# Mutating a minibinder against biotin carboxyl carrier protein

The target is the biotin carboxyl carrier protein of bacterial acetyl-CoA carboxylase.

Target sequence: MKIYKVKVNGKVYEVELEAVSESAETIKTEAAPAQAAAPKAAVSGGNAVVKAPIAGKVLSIKVKVGDVVKKGQVVAVIEAMKLENEVPSTEEGTVTEIKANVGAAVNNGDALIVLG

Starting binder: SNEDMKEMKERHEVYKIMLKGYFKKVKKMKLSKKEMKEAMEDFEEMLIKSLVELLEQIGKRGPPSKELVRLYVEHVEELEKMTDEFLEEYESQ

Computed backbone of the complex, before any changes:
Amino acid sequence: MKIYKVKVNGKVYEVELEAVSESAETIKTEAAPAQAAAPKAAVSGGNAVVKAPIAGKVLSIKVKVGDVVKKGQVVAVIEAMKLENEVPSTEEGTVTEIKANVGAAVNNGDALIVLG
Amino acid sequence: SNEDMKEMKERHEVYKIMLKGYFKKVKKMKLSKKEMKEAMEDFEEMLIKSLVELLEQIGKRGPPSKELVRLYVEHVEELEKMTDEFLEEYESQ
Repeated sequence: MKIYKVKVNGKVYEVELEAVSESAETIKTEAAPAQAAAPKAAVSGGNAVVKAPIAGKVLSIKVKVGDVVKKGQVVAVIEAMKLENEVPSTEEGTVTEIKANVGAAVNNGDALIVLG
Repeated sequence: SNEDMKEMKERHEVYKIMLKGYFKKVKKMKLSKKEMKEAMEDFEEMLIKSLVELLEQIGKRGPPSKELVRLYVEHVEELEKMTDEFLEEYESQ
């Protein structure tokens, strides 16, 4: 068992991780219930937004309005750390809007592309 | 909230993909073992810093749950483990 202290916005949280050094196979435990996990995933009328995962400069947008995007598909390239970093989509859907501009700086969490 | 947990999980999947992609790119540069270690650790640090920023953004909307903070710690450990495994793969060649 490992105990971590994490500071978030000036407040300290203490959490324990199960320190299972080797997974001798034990599994049957799905204890972590995800049932509070928003059971209404059916509300697809909301737009899914692909956000910048890191700060940087947008080098290219690989899609255009009307394109169908699959989860994991690269949709943009952001320059950070002096290298090109491919941004995969977290969702699938059809591009309804492109919010990012090539050459512009973006911050972590800025919307790049909206999917419908 | 459940949306916060989903957001954290989705971002972590993106970071894993980016870390793997970064390794593939820098591996082609035929860096020395020391240079490769520095490149991978610097990229990992950028990802972890970005993950901290996400946790702080969530925390400004209300105190993060213990479960969310635990998930953050697990994600950091996973990125560190992946970086170590990539470096071991490179150094064994």

All structures and effects described here are model predictions, and none has been tested in an experiment.

## Helix 1 and the target's P53 loop

Is Y15F/Y22F/Q57N/E74V predicted to bind more weakly than the parent sequence, the best binder so far? Binder Y15 and Q57 hydrogen-bond to the backbone of target P53 and N108, respectively, while Y22 rests on target L83 and E74 on target L17.

Prediction: Yes, more weakly. F15 lies against target P53 and I54 but has no hydroxyl to bond with, and F22 and N57 only graze their partners. V74 still meets L17. The lost Y15 bond is one plausible cause.

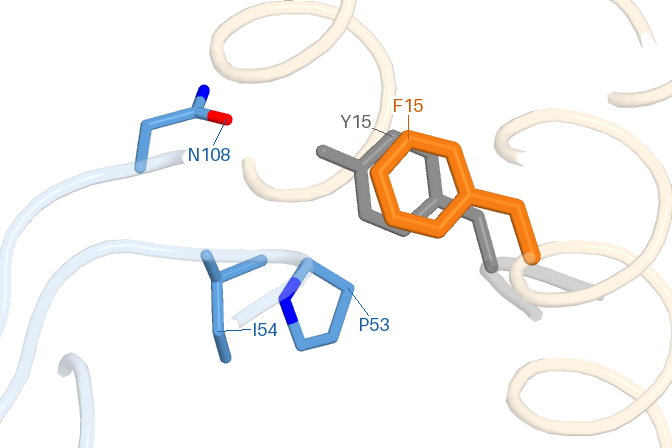
Y15F beside target P53, I54 and N108, with the old side chain gray, the new one orange and target residues blue. Dashes in these pictures mark polar contacts in a single prediction; a bond that most other predictions lack is treated as absent in the text.

Would you expect R11M/Y22F/L47I to loosen the hold? Binder R11 lies against target P53 and hydrogen-bonds to its backbone and to target N108. Y22 meets target L83, and L47 brushes target I54.

Prediction: Yes, it loosens. F22 and I47 keep their contacts. M11 still covers P53 but cannot replace arginine's hydrogen bonds, which probably matter here.

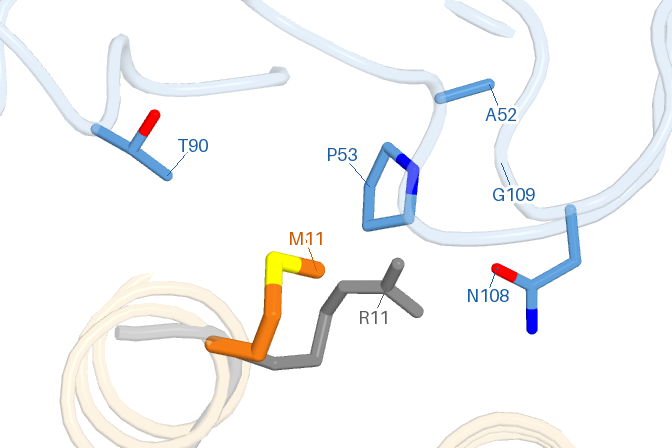
R11M with target P53 and N108.

## Helix 3 and the target's strands

Which direction does predicted binding move with N2P/E74R/F86Y? Of these binder residues, only E74 has a steady partner, target L17.

Prediction: Nowhere; it stays about flat. R74 also leans on L17, suggesting that this contact uses the side chain's carbon stem and tolerates either charge.

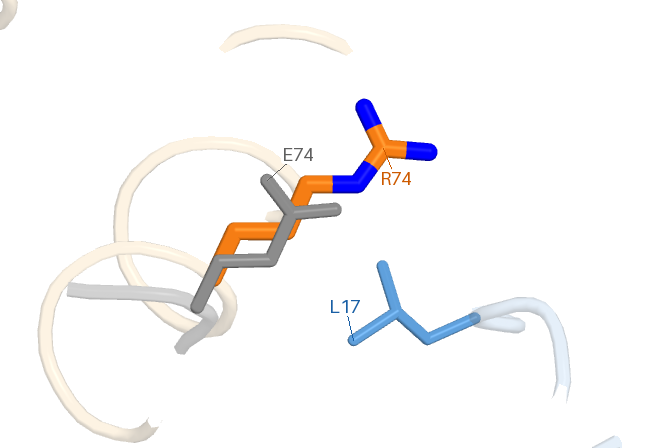
E74R against target L17.

Does N2Y/E53Q/Y72A/E77L make a weaker predicted binder? Binder E53 hydrogen-bonds to target N108 and E77 to target Y4. Y72 covers target V6, and N2 has no steady partner.

Prediction: Not weaker, just about equivalent. Q53 keeps its bond, L77 rests against Y4, and A72 loses V6. Either the Y72 ring contributes little or another mutation offsets its loss.

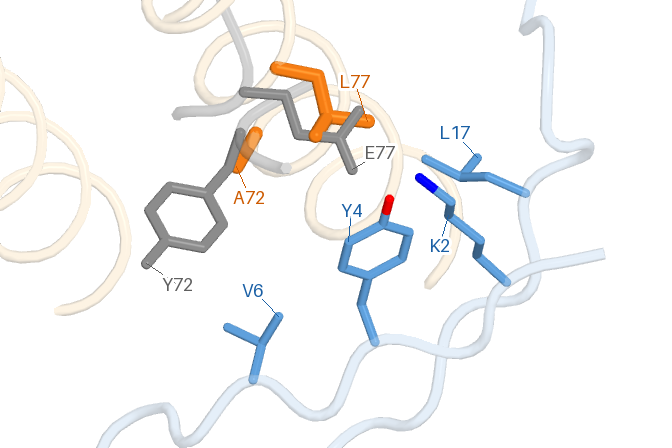
E77L and Y72A near target Y4 and V6.

## The rim around target E84, E91 and N108

Would you expect E10Q/F43L/E56S/Y72E to loosen the hold? Binder E10 sits near the like charge of target E91. F43 meets target N85, Y72 meets target V6, and E56 lies against target N9 with a backbone hydrogen bond.

Prediction: Yes, it loosens. The binder shifts, L43 moves to target L83, and S56 and E72 lose their old partners. Binder E7 also loses its salt bridge to target K51. Any relief from the neutral Q10 is apparently outweighed.

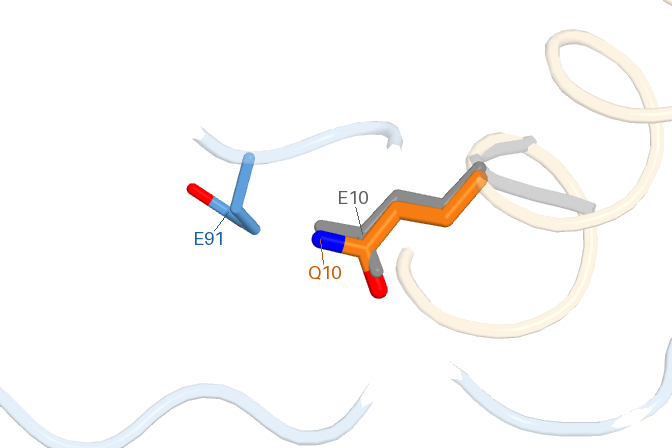
E10Q near target E91, with the old binder laid onto the new pose.

Which way does predicted binding go with K25R/E53Q/E74R? Binder K25 hydrogen-bonds to the backbone of target E84, E53 bonds to target N108, and E74 touches target L17.

Prediction: It stays roughly level. The replacements preserve these contacts, as long polar side chains plausibly can. The salt bridge from binder E7 to target K51 disappears without evident cost.

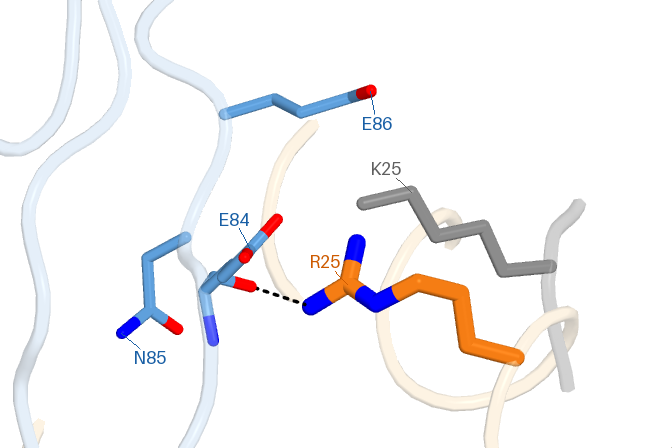
K25R beside target E84, N85 and E86.

Is E10L/S50F/L54N predicted to weaken binding? Binder E10 neighbors target E91, the backbone of S50 hydrogen-bonds to target N108, and L54 grazes that same residue.

Prediction: Yes, greatly. F50 keeps the backbone bond and presses on target I54, A55 and N108, but the binder shifts and loses packing on target P53 and V8. The ring may be too bulky, or the polar N54 may unsettle helix 2.

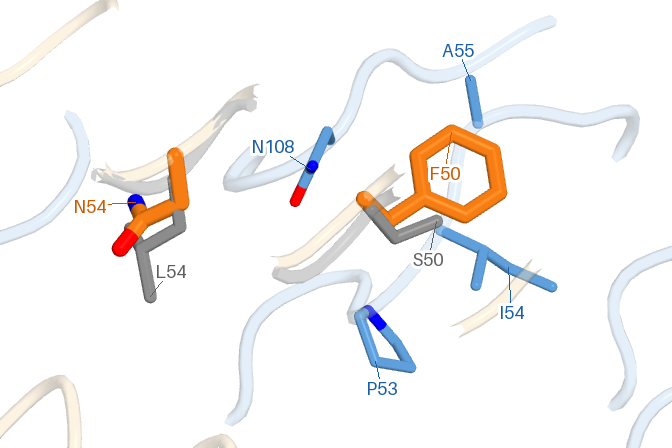
S50F and L54N near target P53, I54, A55 and N108, with the old binder laid onto the new pose.

Would you expect a looser hold from E10D/Y22F/V52H? Binder E10 is close to target E91, Y22 rests on target L83, and V52 has no steady contact.

Prediction: No, it tightens, and this variant becomes the parent sequence. H52 hydrogen-bonds to the backbone of target K7, which valine's side chain cannot do, and binder E56 gains contacts with target V8 and N9. D10 meets target T90 while remaining near E91, and F22 keeps L83. The new bonds may explain the gain, though no mutation is tested alone.

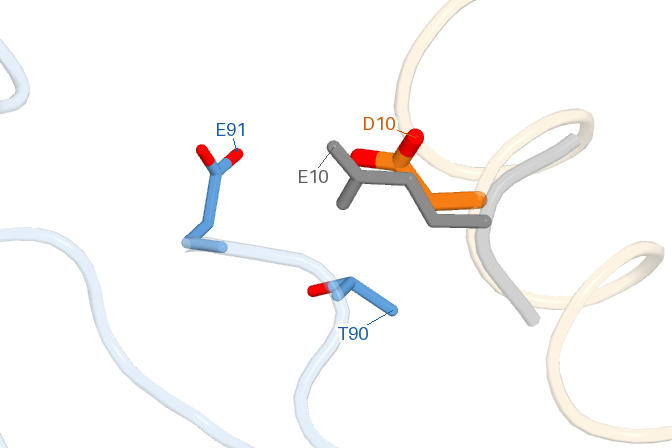
E10D beside target T90 and E91.

## Helix 2 and its neighboring contacts

Which direction does predicted binding take with F22L/M46R/L54K/L71R? Binder F22 touches target L83, and M46 lies on target I54 and M81. L54 brushes target N108, while L71 has no steady partner.

Prediction: Sharply downward, with no reliable placement of the binder. New contacts therefore cannot be read. Putting charges at three hydrophobic positions could disrupt both the interface and the binder's own fold.

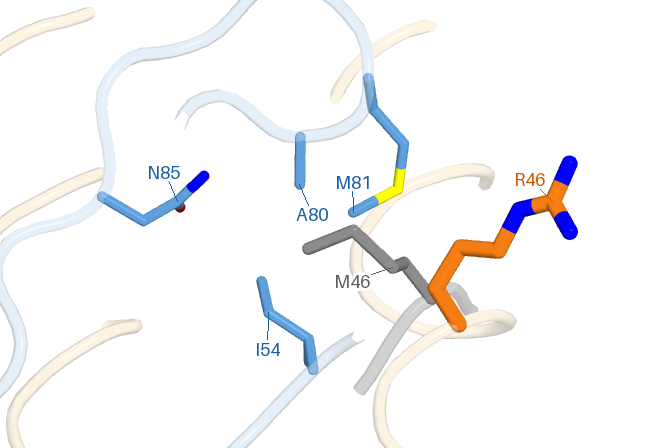
M46R near target I54, A80, M81 and N85.

Does D10N/F43L/L54I make a weaker predicted binder? Binder D10 touches target T90 near E91, while F43 and L54 only skim target N85 and N108, respectively.

Prediction: Yes, much weaker. N10 has no steady contact, and binder K6 and E7 lose their salt bridges to target E91 and K51. L43 and I54 skim the target as before, so the contacts hardly explain so large a drop. Packing within the binder may be involved.

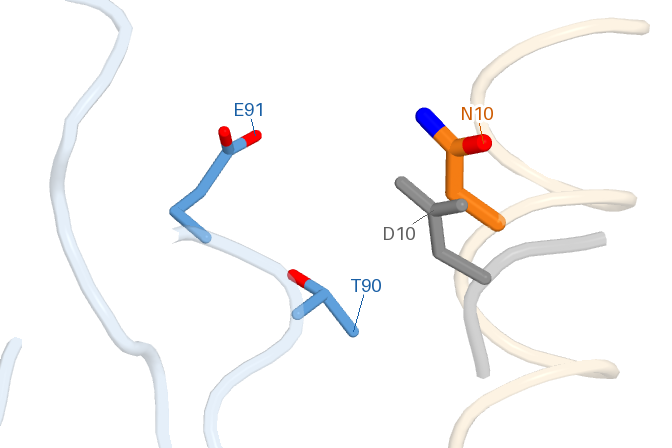
D10N near target T90 and E91.

Would you expect E53S/P64M/E67F/V69K to loosen the hold? Binder E53 bonds to target N108, P64 rests on target V8 and Y13, and V69 nestles among target V6, Y13 and V15. E67 has no steady partner.

Prediction: Yes, severely. The binder shifts, taking M64 to target L17 and K69 to target Y4. S53 only brushes N108, and binder H52 loses its bond to target K7. Lysine probably fits poorly in the hydrophobic patch that valine fills.

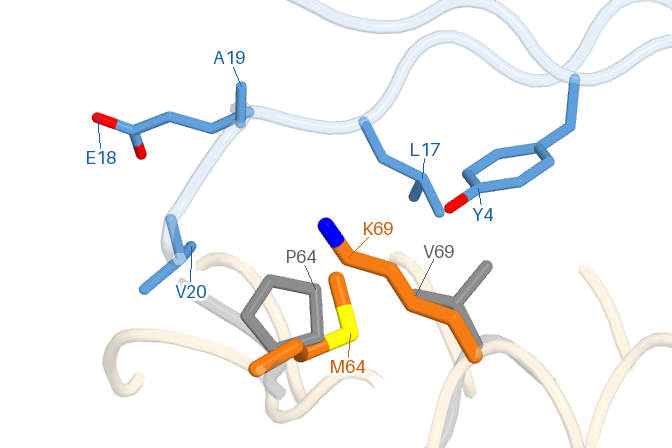
V69K and P64M near target Y4 and L17, with the old binder laid onto the new pose.

Where does predicted binding move with H52P/L54P/Q57E/K60R? Binder H52 and Q57 bond to the backbone of target K7 and N108, respectively. L54 grazes N108, and K60 meets target N9.

Prediction: Far downward. Neither proline holds a contact, E57 and R60 only brush the target, and binder R11 loses its grip on target P53. Proline cannot donate a backbone hydrogen bond, so this pair probably distorts helix 2.

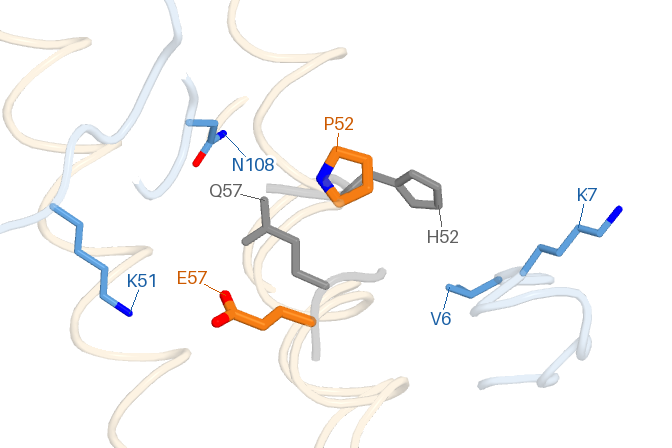
Q57E and H52P near target K7, K51 and N108.

## Along the target's strands and loops

Is A39M/K60R/K66M/E77L predicted to be a weaker binder? Binder A39 has no steady partner, K60 meets target N9, and K66 grazes target V15. E77 lies against target Y4 and hydrogen-bonds to it.

Prediction: Not weaker; stronger, in fact, and it becomes the parent sequence. M66 settles on target Y13 and V15, and L77 stays against Y4. M39 and R60 lightly touch target L83 and N9. Since E77L also appears in an earlier neutral variant, the added hydrophobic cover from M66 is the more tempting explanation.

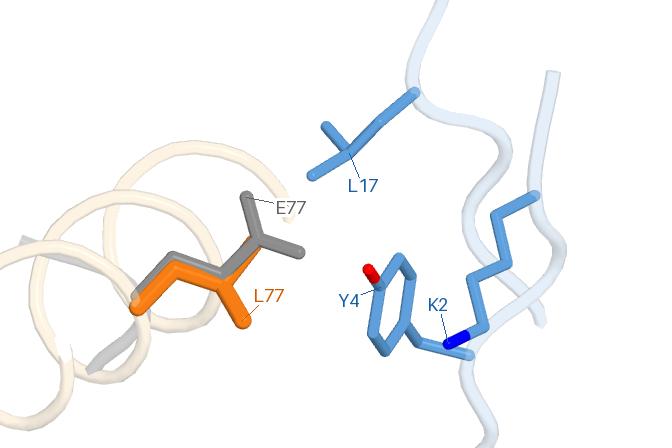
E77L beside target K2, Y4 and L17.

Would you expect S50G/E56K/Q57W to loosen the hold? Binder S50 and Q57 hydrogen-bond with target N108. E56 lies against target V8 and N9 and bonds to N9 through both backbone and side chain.

Prediction: Yes, it loosens. G50 and W57 lose their bonds, and K56 keeps only the V8 contact and its own backbone bond. Lysine cannot accept a hydrogen bond as glutamate does, and glycine may make the helix less stable.

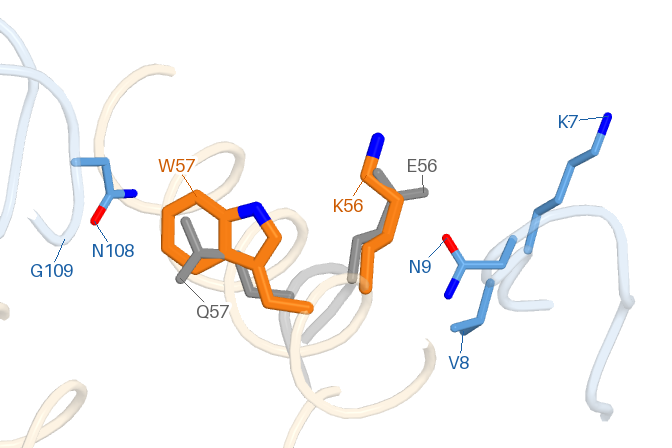
E56K and Q57W near target V8, N9 and N108.

Which direction does predicted binding move with R11F/I17N/D42S/E74K? Binder R11 bonds to target P53 and N108, I17 rests on target P88, D42 brushes target M81, and E74 meets target L17.

Prediction: Steeply downward. F11 covers P53 without bonding, N17 leaves P88, and binder S50 and E53 lose their bonds to N108. S42 and K74 keep their contacts. As with R11M, packing alone seems a poor substitute for arginine's polar links.

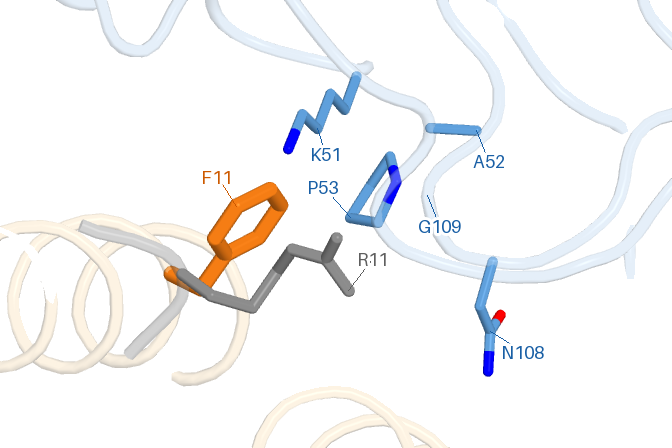
R11F beside target P53 and N108.

Does I17V/K30G/M46L/E74M give weaker predicted binding? Binder I17 touches target P88, M46 covers target I54 and M81, and E74 meets target L17. K30 sits in a loop with no steady partner.

Prediction: No, stronger, and this variant becomes the parent sequence. V17, L46 and M74 keep the same partners, while binder K25 loses its bond to target E84. The contacts do not explain the gain, though leucine and methionine may fit their nonpolar neighbors better.

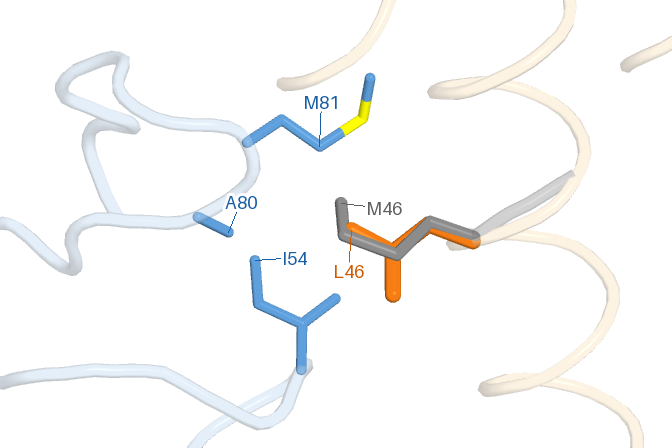
M46L against target I54, A80 and M81.

## The binder loop near target Y13

Would you expect E3L/Q57D/P64L to loosen the hold? Binder E3 has no steady partner, Q57 bonds to the backbone of target N108, and P64 rests on target Y13.

Prediction: No, the hold is essentially unchanged. L64 reaches target V8 as well as Y13, and binder V73 gains target V15. D57 loses N108, and binder E56 loses its side-chain bond to target N9. Gains and losses may cancel, or the Q57 bond may be dispensable.

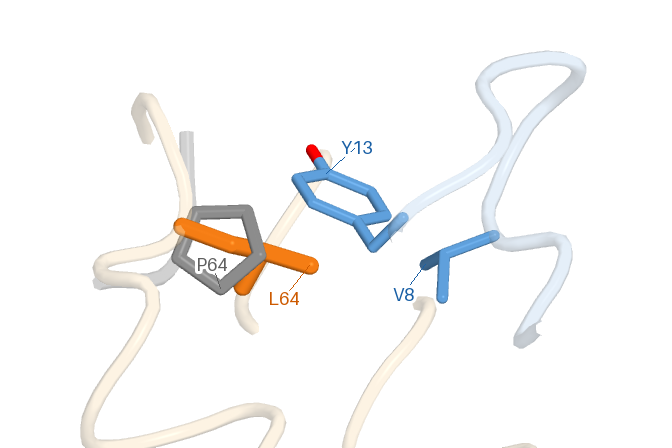
P64L with target V8 and Y13.

Which way does predicted binding move with K24E/P64L/F86Y? Of these binder residues, only P64 steadily touches the target, at Y13.

Prediction: It stays about flat. L64 again adds target V8 and binder V73 adds target V15, while binder E56 gives up the same bond to target N9. With Q57 intact, this suggests that leucine offers no net advantage here.

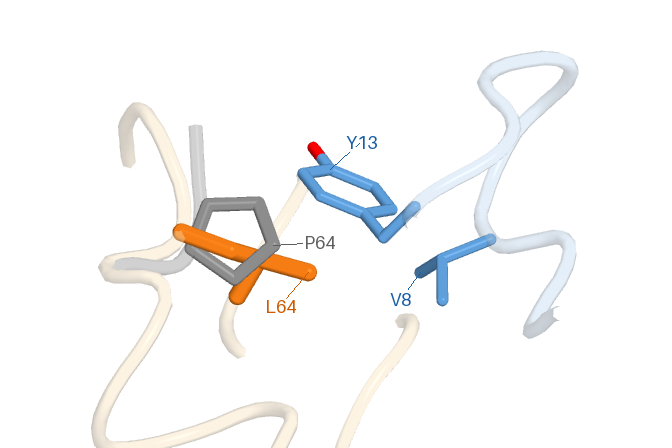
P64L next to target V8 and Y13.

## What this target wants from a binder

The best design carries E10D/Y22F/V52H, A39M/K60R/K66M/E77L and I17V/K30G/M46L/E74M. It is predicted to bind far better than the starting binder, with a confidently modelled interface.

Final binder: SNEDMKEMKDRHEVYKVMLKGFFKKVKKMGLSKKEMKEMMEDFEELLIKSLHELLEQIGRRGPPSMELVRLYVMHVLELEKMTDEFLEEYESQ

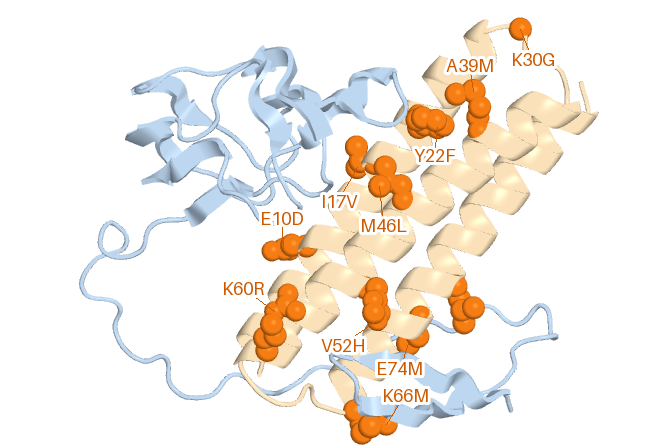
The final complex, with the target pale blue, the binder pale orange and side chains that differ from the start as orange spheres.

Because mutations come in groups, individual preferences are inferences. The predictions favor hydrogen-bond donors at binder R11 and Y15, facing the backbone of target P53. Around them, binder V14, V17, M18, F22 and L46 provide hydrophobic cover for target P53, I54, M81, L83 and P88.

On helix 2, they favor polar partners for exposed backbone and amide groups: binder H52 for target K7, E56 for target N9, and a small S50 with glutamate or glutamine at 53 for target N108. On helix 3, they favor nonpolar M66, V69, V73, M74 and L77 over target Y4, V6, Y13, V15 and L17, although position 74 also tolerates charge.

The predictions argue against charge at binder positions 46 and 69, prolines within helix 2, and replacing R11 or F43. Neutralizing position 10 never accompanies a gain, despite nearby target E91. Binder L54 also looks worth keeping: it scarcely meets the target, yet every variant that replaces it is predicted to bind far more weakly.